# Substitutions in a minibinder against a Paracoccaceae peptidase S26 domain-containing protein

The target, a peptidase S26 domain-containing protein from Paracoccaceae, is represented by this sequence: MAERKKKTIHDFSWRFGVKLVAMIAALGGTAAYASARYTIGLDTQEHRCLDEWIYVIDTWKKPTADDVQRFDYVAVALTAEQTPANAKWRPGHVMVKRAVATDPGDQVEITREGINFSHGEEIWAHGTALEAAEMIGSTPEAFEREFQLAEGELFLMGDKVNSYDGRYYGPVREEQIVGTVLWAW

The starting design is a minibinder of 70 residues: SPSNFPFNIRVKKTPKGLLLSFVDGEGNYYEYLFPDADSAIDFMLNDPRLKGIKGLDERLYKKIEELAKK

The predicted pose of the binder on its target:
Amino acid sequence: MAERKKKTIHDFSWRFGVKLVAMIAALGGTAAYASARYTIGLDTQEHRCLDEWIYVIDTWKKPTADDVQRFDYVAVALTAEQTPANAKWRPGHVMVKRAVATDPGDQVEITREGINFSHGEEIWAHGTALEAAEMIGSTPEAFEREFQLAEGELFLMGDKVNSYDGRYYGPVREEQIVGTVLWAW
Amino acid sequence: SPSNFPFNIRVKKTPKGLLLSFVDGEGNYYEYLFPDADSAIDFMLNDPRLKGIKGLDERLYKKIEELAKK
């Protein structure tokens, strides 16, 4: 018969107990640190504005508009003026969107047919239907406009045609950024 | 099926011509170089990968023509 084991419960020394308590405290401290710093955002099927549905946000690192590259995910808190009156969420609700225009001087043209951007020797475009206009109690015609992105501004869009985003509330200020999106799935 | 999102059509003026790039509804990236705006626009009007994509309209084509003149 093979030797069954060399340890018994009586081999559990006070040194092992101290190490166990220290490990539990370290794990608890790590978990507290992580929960204070990071947030996980979920974009459900019913309210999906992006292609990805899980986002990890570092709330201790807030980029400026200059730090954001085109098509990066950006976590923002909308103002009361940017929040529709019939919204199911409160002003200050955190949303994740893509930064589609990020540089001062970017030209933005919004129509029911599409959204066009230009700057210097580059043009980029996204299809749009302004389908969220009626959901917020308005019409597509109310949002057809042109403007130029200012310093410290970002123009945000979701990945879905029915996303409530910068097509409706306009550019956001870099001060509205609540953290850095580290990963998306 | 074709989607308005995420598609990202881009036209950039380069010394060699107009560089058109886009992502189809399945996420595949494509890039083509054209000598002028007319050829780029003709490609955009006739390519089956771009069929049904909203935002490909006269306003965009006018911007591409103006870009080519710079």

The site centres on target residues Glu121 to His126, a strand and its flanking loop positions. In the starting complex, the binder's first strand pairs with this segment through backbone hydrogen bonds, from binder Ile9, Val11 and Lys13 to target Ala125, Ile123 and Glu121, respectively. The binder's second helix lies against target Glu109, Asn116 and Ile123, while its loops reach target Glu113, His126 and Thr128.

All structures and binding outcomes here are computational predictions, and none comes from an experiment. Each mutant is made from, and compared with, the best design so far, called the reference.

## Val11Lys

Val11Lys scores far below the starting design and is discarded. Binder Val11 sits in the middle of the paired strand, sharing backbone hydrogen bonding with target Ile123, whereas the mutant cannot be placed reliably on the target. Valine's branched side chain favors a strand conformation, so a long, charged replacement may unsettle the pairing or the binder's own fold.

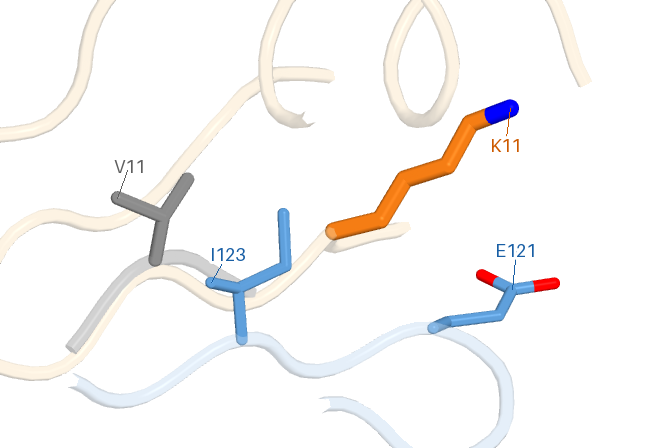
Val11Lys superimposed on the reference pose, with the old side chain in gray, the new one in orange, and target Glu121 and Ile123 in blue. In every panel, a dashed line is a polar contact in that particular model; the text goes by what most predictions agree on, which may be fewer bonds.

## Arg10Tyr

With Arg10Tyr, predicted binding is stronger. The arginine, on the binder's first strand, forms a salt bridge with target Glu122 but also lies near the positive charge of target Arg70. Tyrosine still rests against Glu122 and hydrogen-bonds to it, so the gain plausibly comes from keeping that partner while removing a repulsion. Binder Lys12 also settles against Glu122, although binder Leu60 and Lys70 lose contacts with target Asn116 and Gly120, respectively. This mutant becomes the reference.

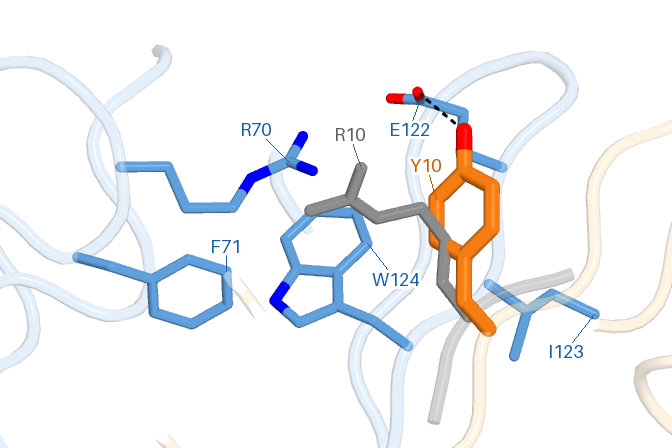
Arg10Tyr among target Arg70, Phe71, Glu122, Ile123 and Trp124.

## Ile64Glu

By the model, Ile64Glu is far less likely to bind than the reference. Ile64, in the binder's second helix, only grazes target Ile123, yet with glutamate there the complex has no dependable arrangement. So slight a contact hardly explains the loss. The isoleucine may help hold helix and strand together, in a nonpolar environment where a charge is costly. Ile64 is retained.

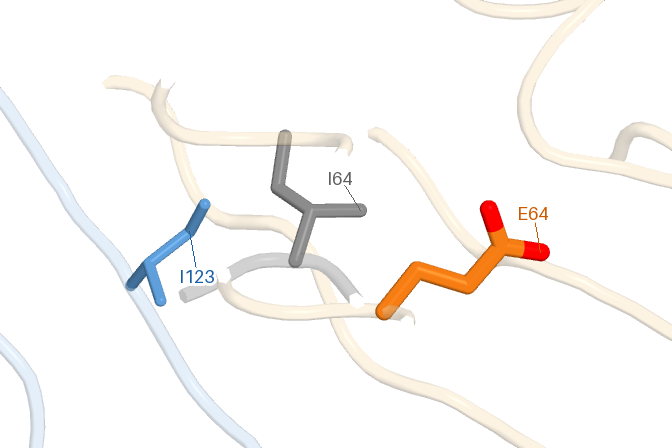
Ile64Glu shown with target Ile123.

## Lys13Asn

Lys13Asn scores about level with the reference and is not adopted. The backbone hydrogen bond from this binder strand position to target Glu121 persists, and asparagine adds further hydrogen bonding and packing with the same residue. These additions bring no evident benefit, perhaps because water competes well for such polar groups.

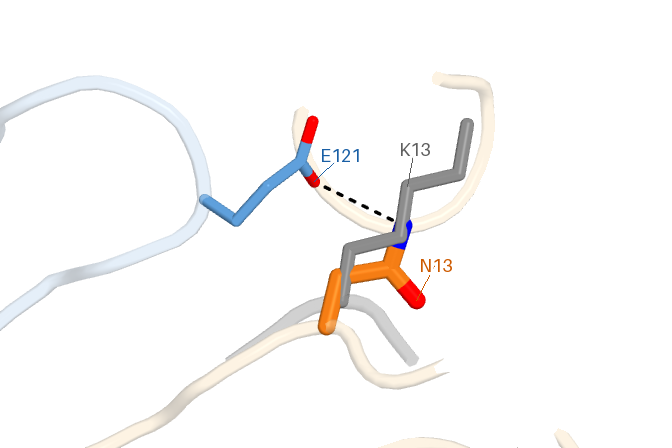
Lys13Asn beside target Glu121.

## Lys63Arg+Leu67Phe

Predicted binding is much weaker for Lys63Arg+Leu67Phe, a pair of substitutions in the binder's second helix. Arginine preserves the salt bridge to target Glu109 but lacks the lysine's packing against target Glu109 and Asn116. Phenylalanine touches target Glu121 and Ile123, as leucine does, and also reaches Glu122. The bulkier pair may seat the helix less well, but the contacts do not account for so large a drop, and neither substitution is tested alone. Both are dropped.

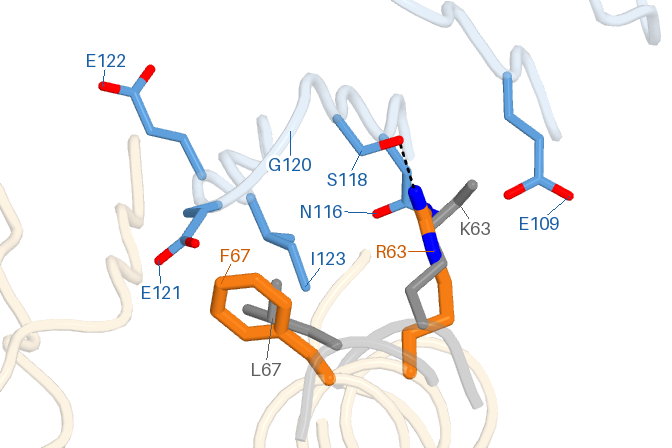
Lys63Arg+Leu67Phe with target Glu109, Asn116, Ser118 and Gly120 to Ile123.

## Phe5Gln+Asn8Pro

Phe5Gln+Asn8Pro scores above the reference. Both positions lie in the binder's N-terminal loop. Phe5 rests on target Phe71, whereas Gln5 finds no lasting partner. Asn8 only brushes target Ala125 and His126, whereas Pro8 sits against His126.

In another binder loop, Lys54 gains a backbone hydrogen bond with target Gly127 and packing against target Thr128 and Ala129. Meanwhile, binder Pro6 loses its backbone hydrogen bond to His126, and binder Lys63 its packing against target Asn116. Proline restricts the backbone and may organize the entry to the strand, although this mutant cannot separate the two substitutions. Both join Arg10Tyr in the new reference.

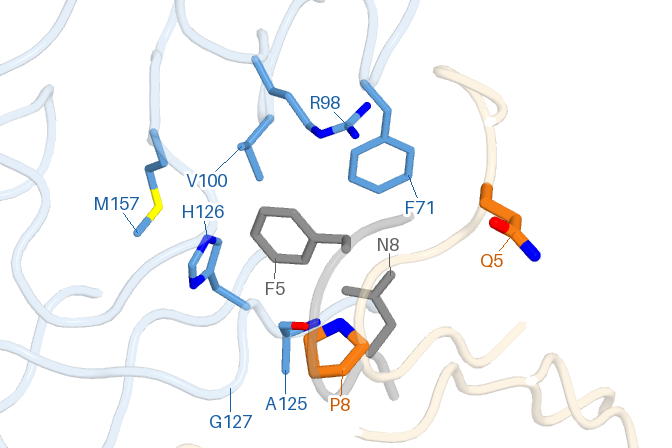
Phe5Gln+Asn8Pro with target residues including Phe71, Ala125, His126 and Gly127.

## Lys70Gln

Lys70Gln leaves predicted binding essentially unchanged. Neither residue makes a persistent target contact from the binder's C-terminus, which probably explains the tolerance. Binder Tyr10 gains contact with target Trp124 to no apparent advantage, and the reference stands.

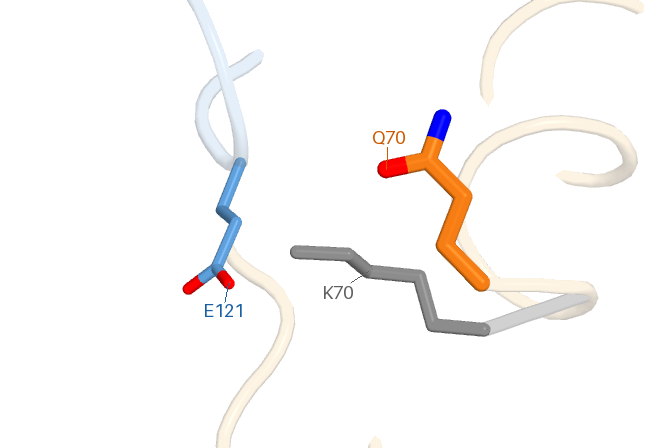
Lys70Gln shown with target Glu121.

## Lys54Glu

The Lys54Glu mutant is less likely to bind, by the model, and is not kept. Binder Lys54 makes a backbone hydrogen bond with target Gly127 and lies along the target loop from Gly127 to Ala129. Glutamate merely skims Gly127 and Thr128, and a new contact between binder Leu60 and target Ala125 does not compensate. Lysine's longer aliphatic chain probably fits this loop better, and its charge may suit a neighborhood that includes target Glu113 and Glu131.

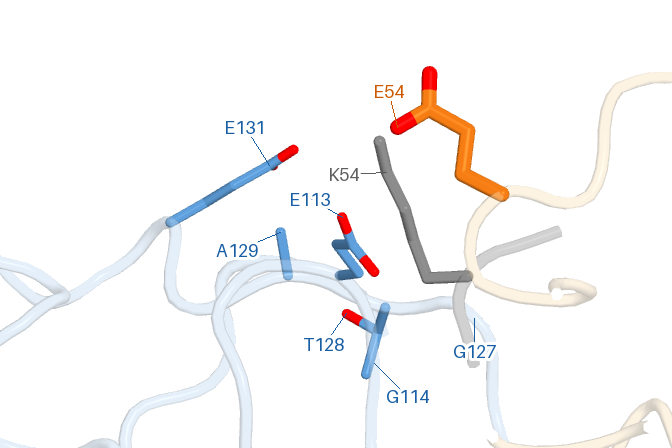
Lys54Glu with target Glu113, Gly127, Thr128, Ala129 and Glu131.

## Gln5His+Lys54Glu

Gln5His+Lys54Glu scores below the reference. Binder His5, like the glutamine, has no stable hold on the target, and Glu54 again keeps only glancing contact with target Gly127 and Thr128. Elsewhere, binder Pro6 meets target Arg98, and binder Lys63 shifts its packing from target Ile123 to Asn116. Since Lys54Glu alone weakens predicted binding, it is the likelier cause. Neither substitution is carried forward.

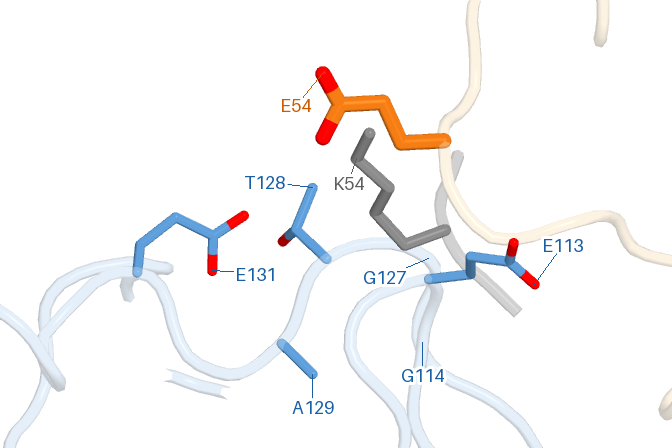
Lys54Glu in the Gln5His+Lys54Glu mutant, with target Glu113, Gly127 to Ala129 and Glu131.

## Lys70Glu

With Lys70Glu, the design scores about the same as the reference, which is kept. The binder's last residue lacks a regular target partner with either charge. Contacts of binder Phe7 with target His126 and binder Lys63 with target Ile123 disappear without evident cost.

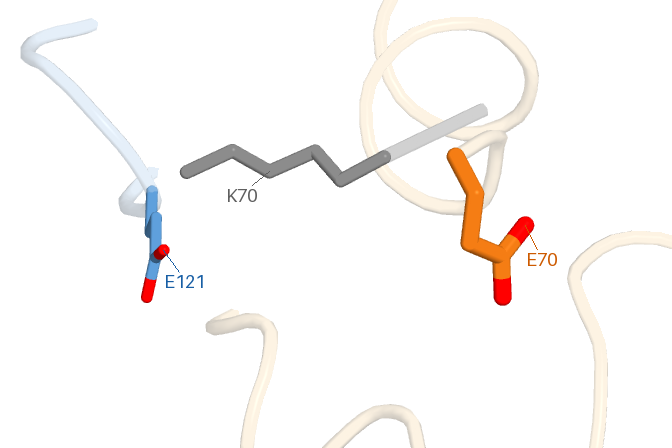
Lys70Glu shown with target Glu121.

## Ser21Glu+Lys54Glu

For Ser21Glu+Lys54Glu, predicted binding is weaker, and the pair is set aside. Position 21, on the binder's second strand, makes no sustained target contact before or after. Here binder Glu54 keeps the backbone hydrogen bond and packing with target Gly127, but loses the packing against Thr128 and Ala129 and approaches the like charge of target Glu131.

A broken hydrogen bond therefore cannot explain all three mutants carrying Lys54Glu. What they share is the charge reversal and a looser fit against target Thr128 and Ala129, which makes these the more plausible causes.

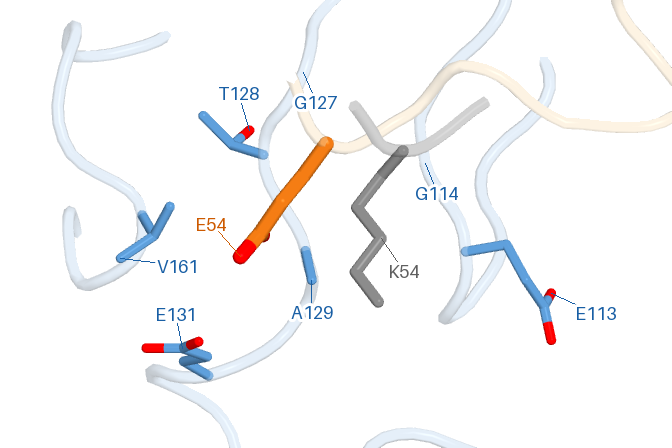
Lys54Glu in the Ser21Glu+Lys54Glu mutant, with target Glu113, Gly127 to Ala129, Glu131 and Val161.

## Leu60Tyr

By the model, Leu60Tyr is about as likely to bind as the reference. Leucine, in the binder's second helix, lightly touches target Asn116 and Ile123, while the larger tyrosine spreads across target Ile123, Trp124 and Ala125. Binder Tyr10 gains contact with Trp124, and binder Val11 and Ile64 with Ile123, but binder Leu67 loses its contact with Ile123. There appears to be room for a ring, though the rearranged packing yields no net gain. Leu60 stays.

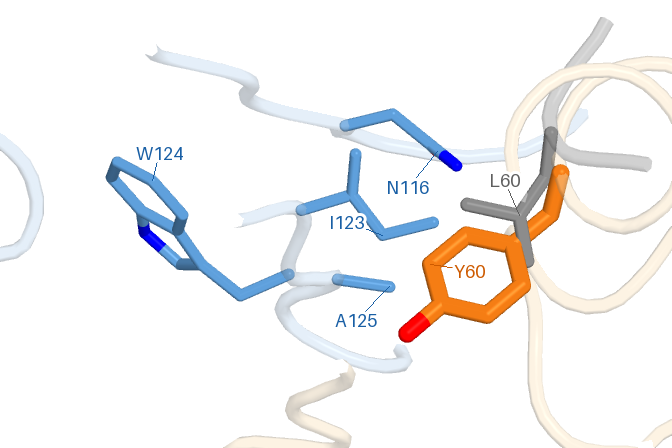
Leu60Tyr with target Asn116, Ile123, Trp124 and Ala125.

## Pro8Ser

Pro8Ser weakens predicted binding. Binder Pro8 lies against target His126, whereas serine makes only faint contact with target Ala125. Binder Lys54 also loses its backbone hydrogen bond with target Gly127, while binder Pro6 picks up target Asp159. The Lys54 bond is thus absent with either serine or the original asparagine at position 8. This suggests that proline helps position both binder loops, and that it contributes to the gain from Phe5Gln+Asn8Pro. Pro8 is retained.

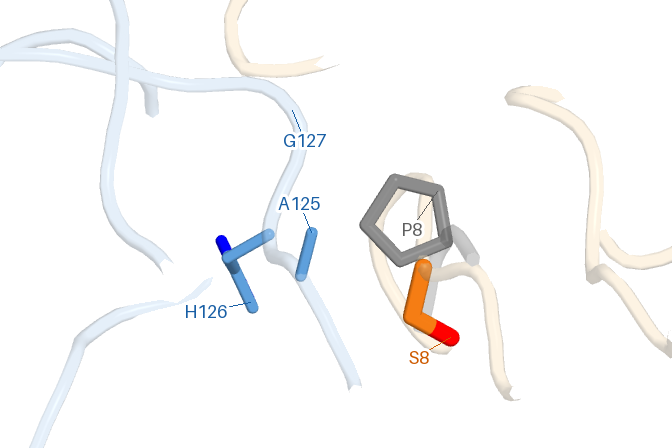
Pro8Ser beside target Ala125, His126 and Gly127.

## Gln5His+Lys12Glu

Gln5His+Lys12Glu scores on a par with the reference and is not adopted. Unlike the glutamine, binder His5 here lies against target Gly127 and Thr128 and hydrogen-bonds to the backbone of target Asp159. Binder Ser3 adds a backbone hydrogen bond to target Asp51. On the binder strand, Glu12 keeps the lysine's packing against target Glu122 but brings two negative charges together. Gains in the loop may offset that repulsion, or both substitutions may matter little.

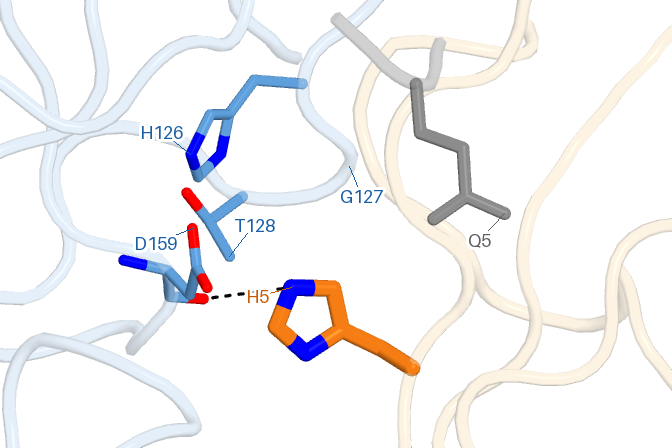
Gln5His, with the reference binder superimposed on the new pose, near target His126, Gly127, Thr128 and Asp159.

## Lys13Ala

Predicted binding holds steady with Lys13Ala. Alanine makes the same backbone hydrogen bond with target Glu121 as lysine and asparagine do, so this binder position appears to contribute mainly through its backbone. The reference keeps its lysine.

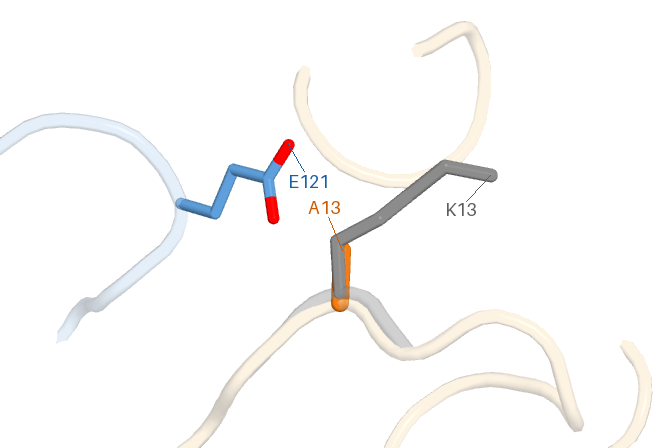
Lys13Ala beside target Glu121.

## Lys70Asn

Lys70Asn scores much like the reference and is not carried forward. Asparagine forms no lasting target contact at the end of the binder, in keeping with lysine, glutamine and glutamate there.

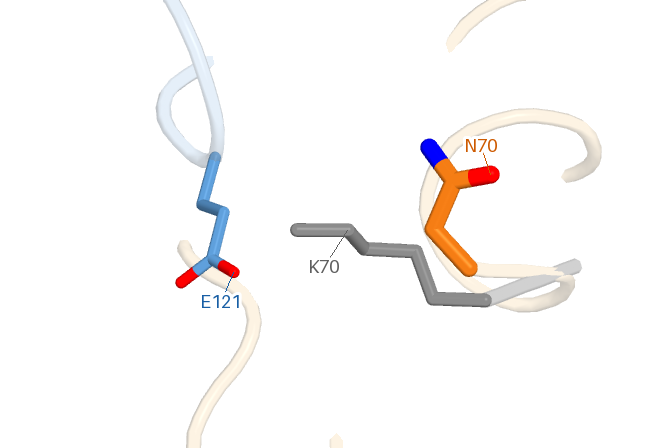
Lys70Asn shown with target Glu121.

## Ser1His

Ser1His makes no appreciable difference to predicted binding. The binder's N-terminal serine hydrogen-bonds to target Glu52, whereas histidine only grazes target Glu52 and Ala184. Binder Lys63 also loses contact with target Ile123. A hydrogen bond from a presumably mobile chain end seems to be worth little, and the reference is unchanged.

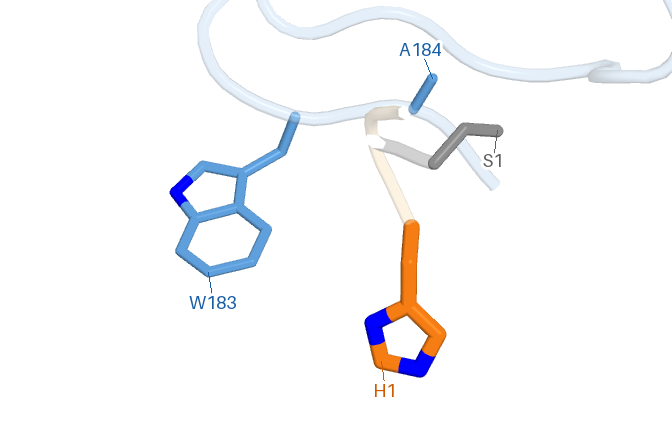
Ser1His, with the reference binder superimposed on the new pose, near target Trp183 and Ala184.

## Phe5Gln+Asn8Pro+Arg10Tyr and what the predictions favor

The best design overall carries Phe5Gln+Asn8Pro+Arg10Tyr. It scores far above the starting design, and its interface is predicted with confidence.

Its sequence is: SPSNQPFPIYVKKTPKGLLLSFVDGEGNYYEYLFPDADSAIDFMLNDPRLKGIKGLDERLYKKIEELAKK

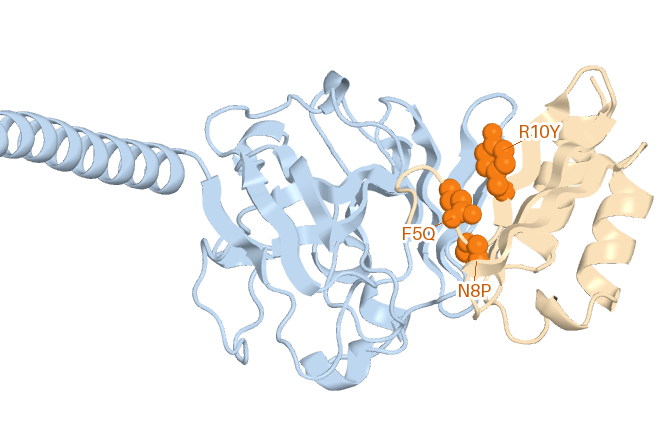
The whole final complex, with the target in pale blue, the binder in pale orange and the side chains that differ from the start as orange spheres.

The predictions favor a binder whose residues 9, 11 and 13 pair backbone to backbone with target Ala125, Ile123 and Glu121. Along this strand they prefer nonpolar, strand-forming valine to lysine at position 11. At position 10 they prefer tyrosine, a neutral hydrogen-bond donor that engages target Glu122 without setting a positive charge beside target Arg70.

The target loop from His126 to Ala129 is best met by a rigid proline at binder position 8 and a long, positive lysine at 54. Serine at 8 and glutamate at 54 both weaken predicted binding. In the binder helix, the favored arrangement is Lys63 paired with target Glu109, a hydrophobic Ile64, and Leu67 against target Glu121 and Ile123. The predictions argue strongly against glutamate at 64 and against combining arginine at 63 with phenylalanine at 67.

Binder positions 1, 13, 60 and 70 tolerate the replacements tried, and extra contacts at 13 and 60 do not strengthen predicted binding. What the predictions favor for this target is an intact strand pairing, supported by the helix and by a close fit against the neighboring target loop.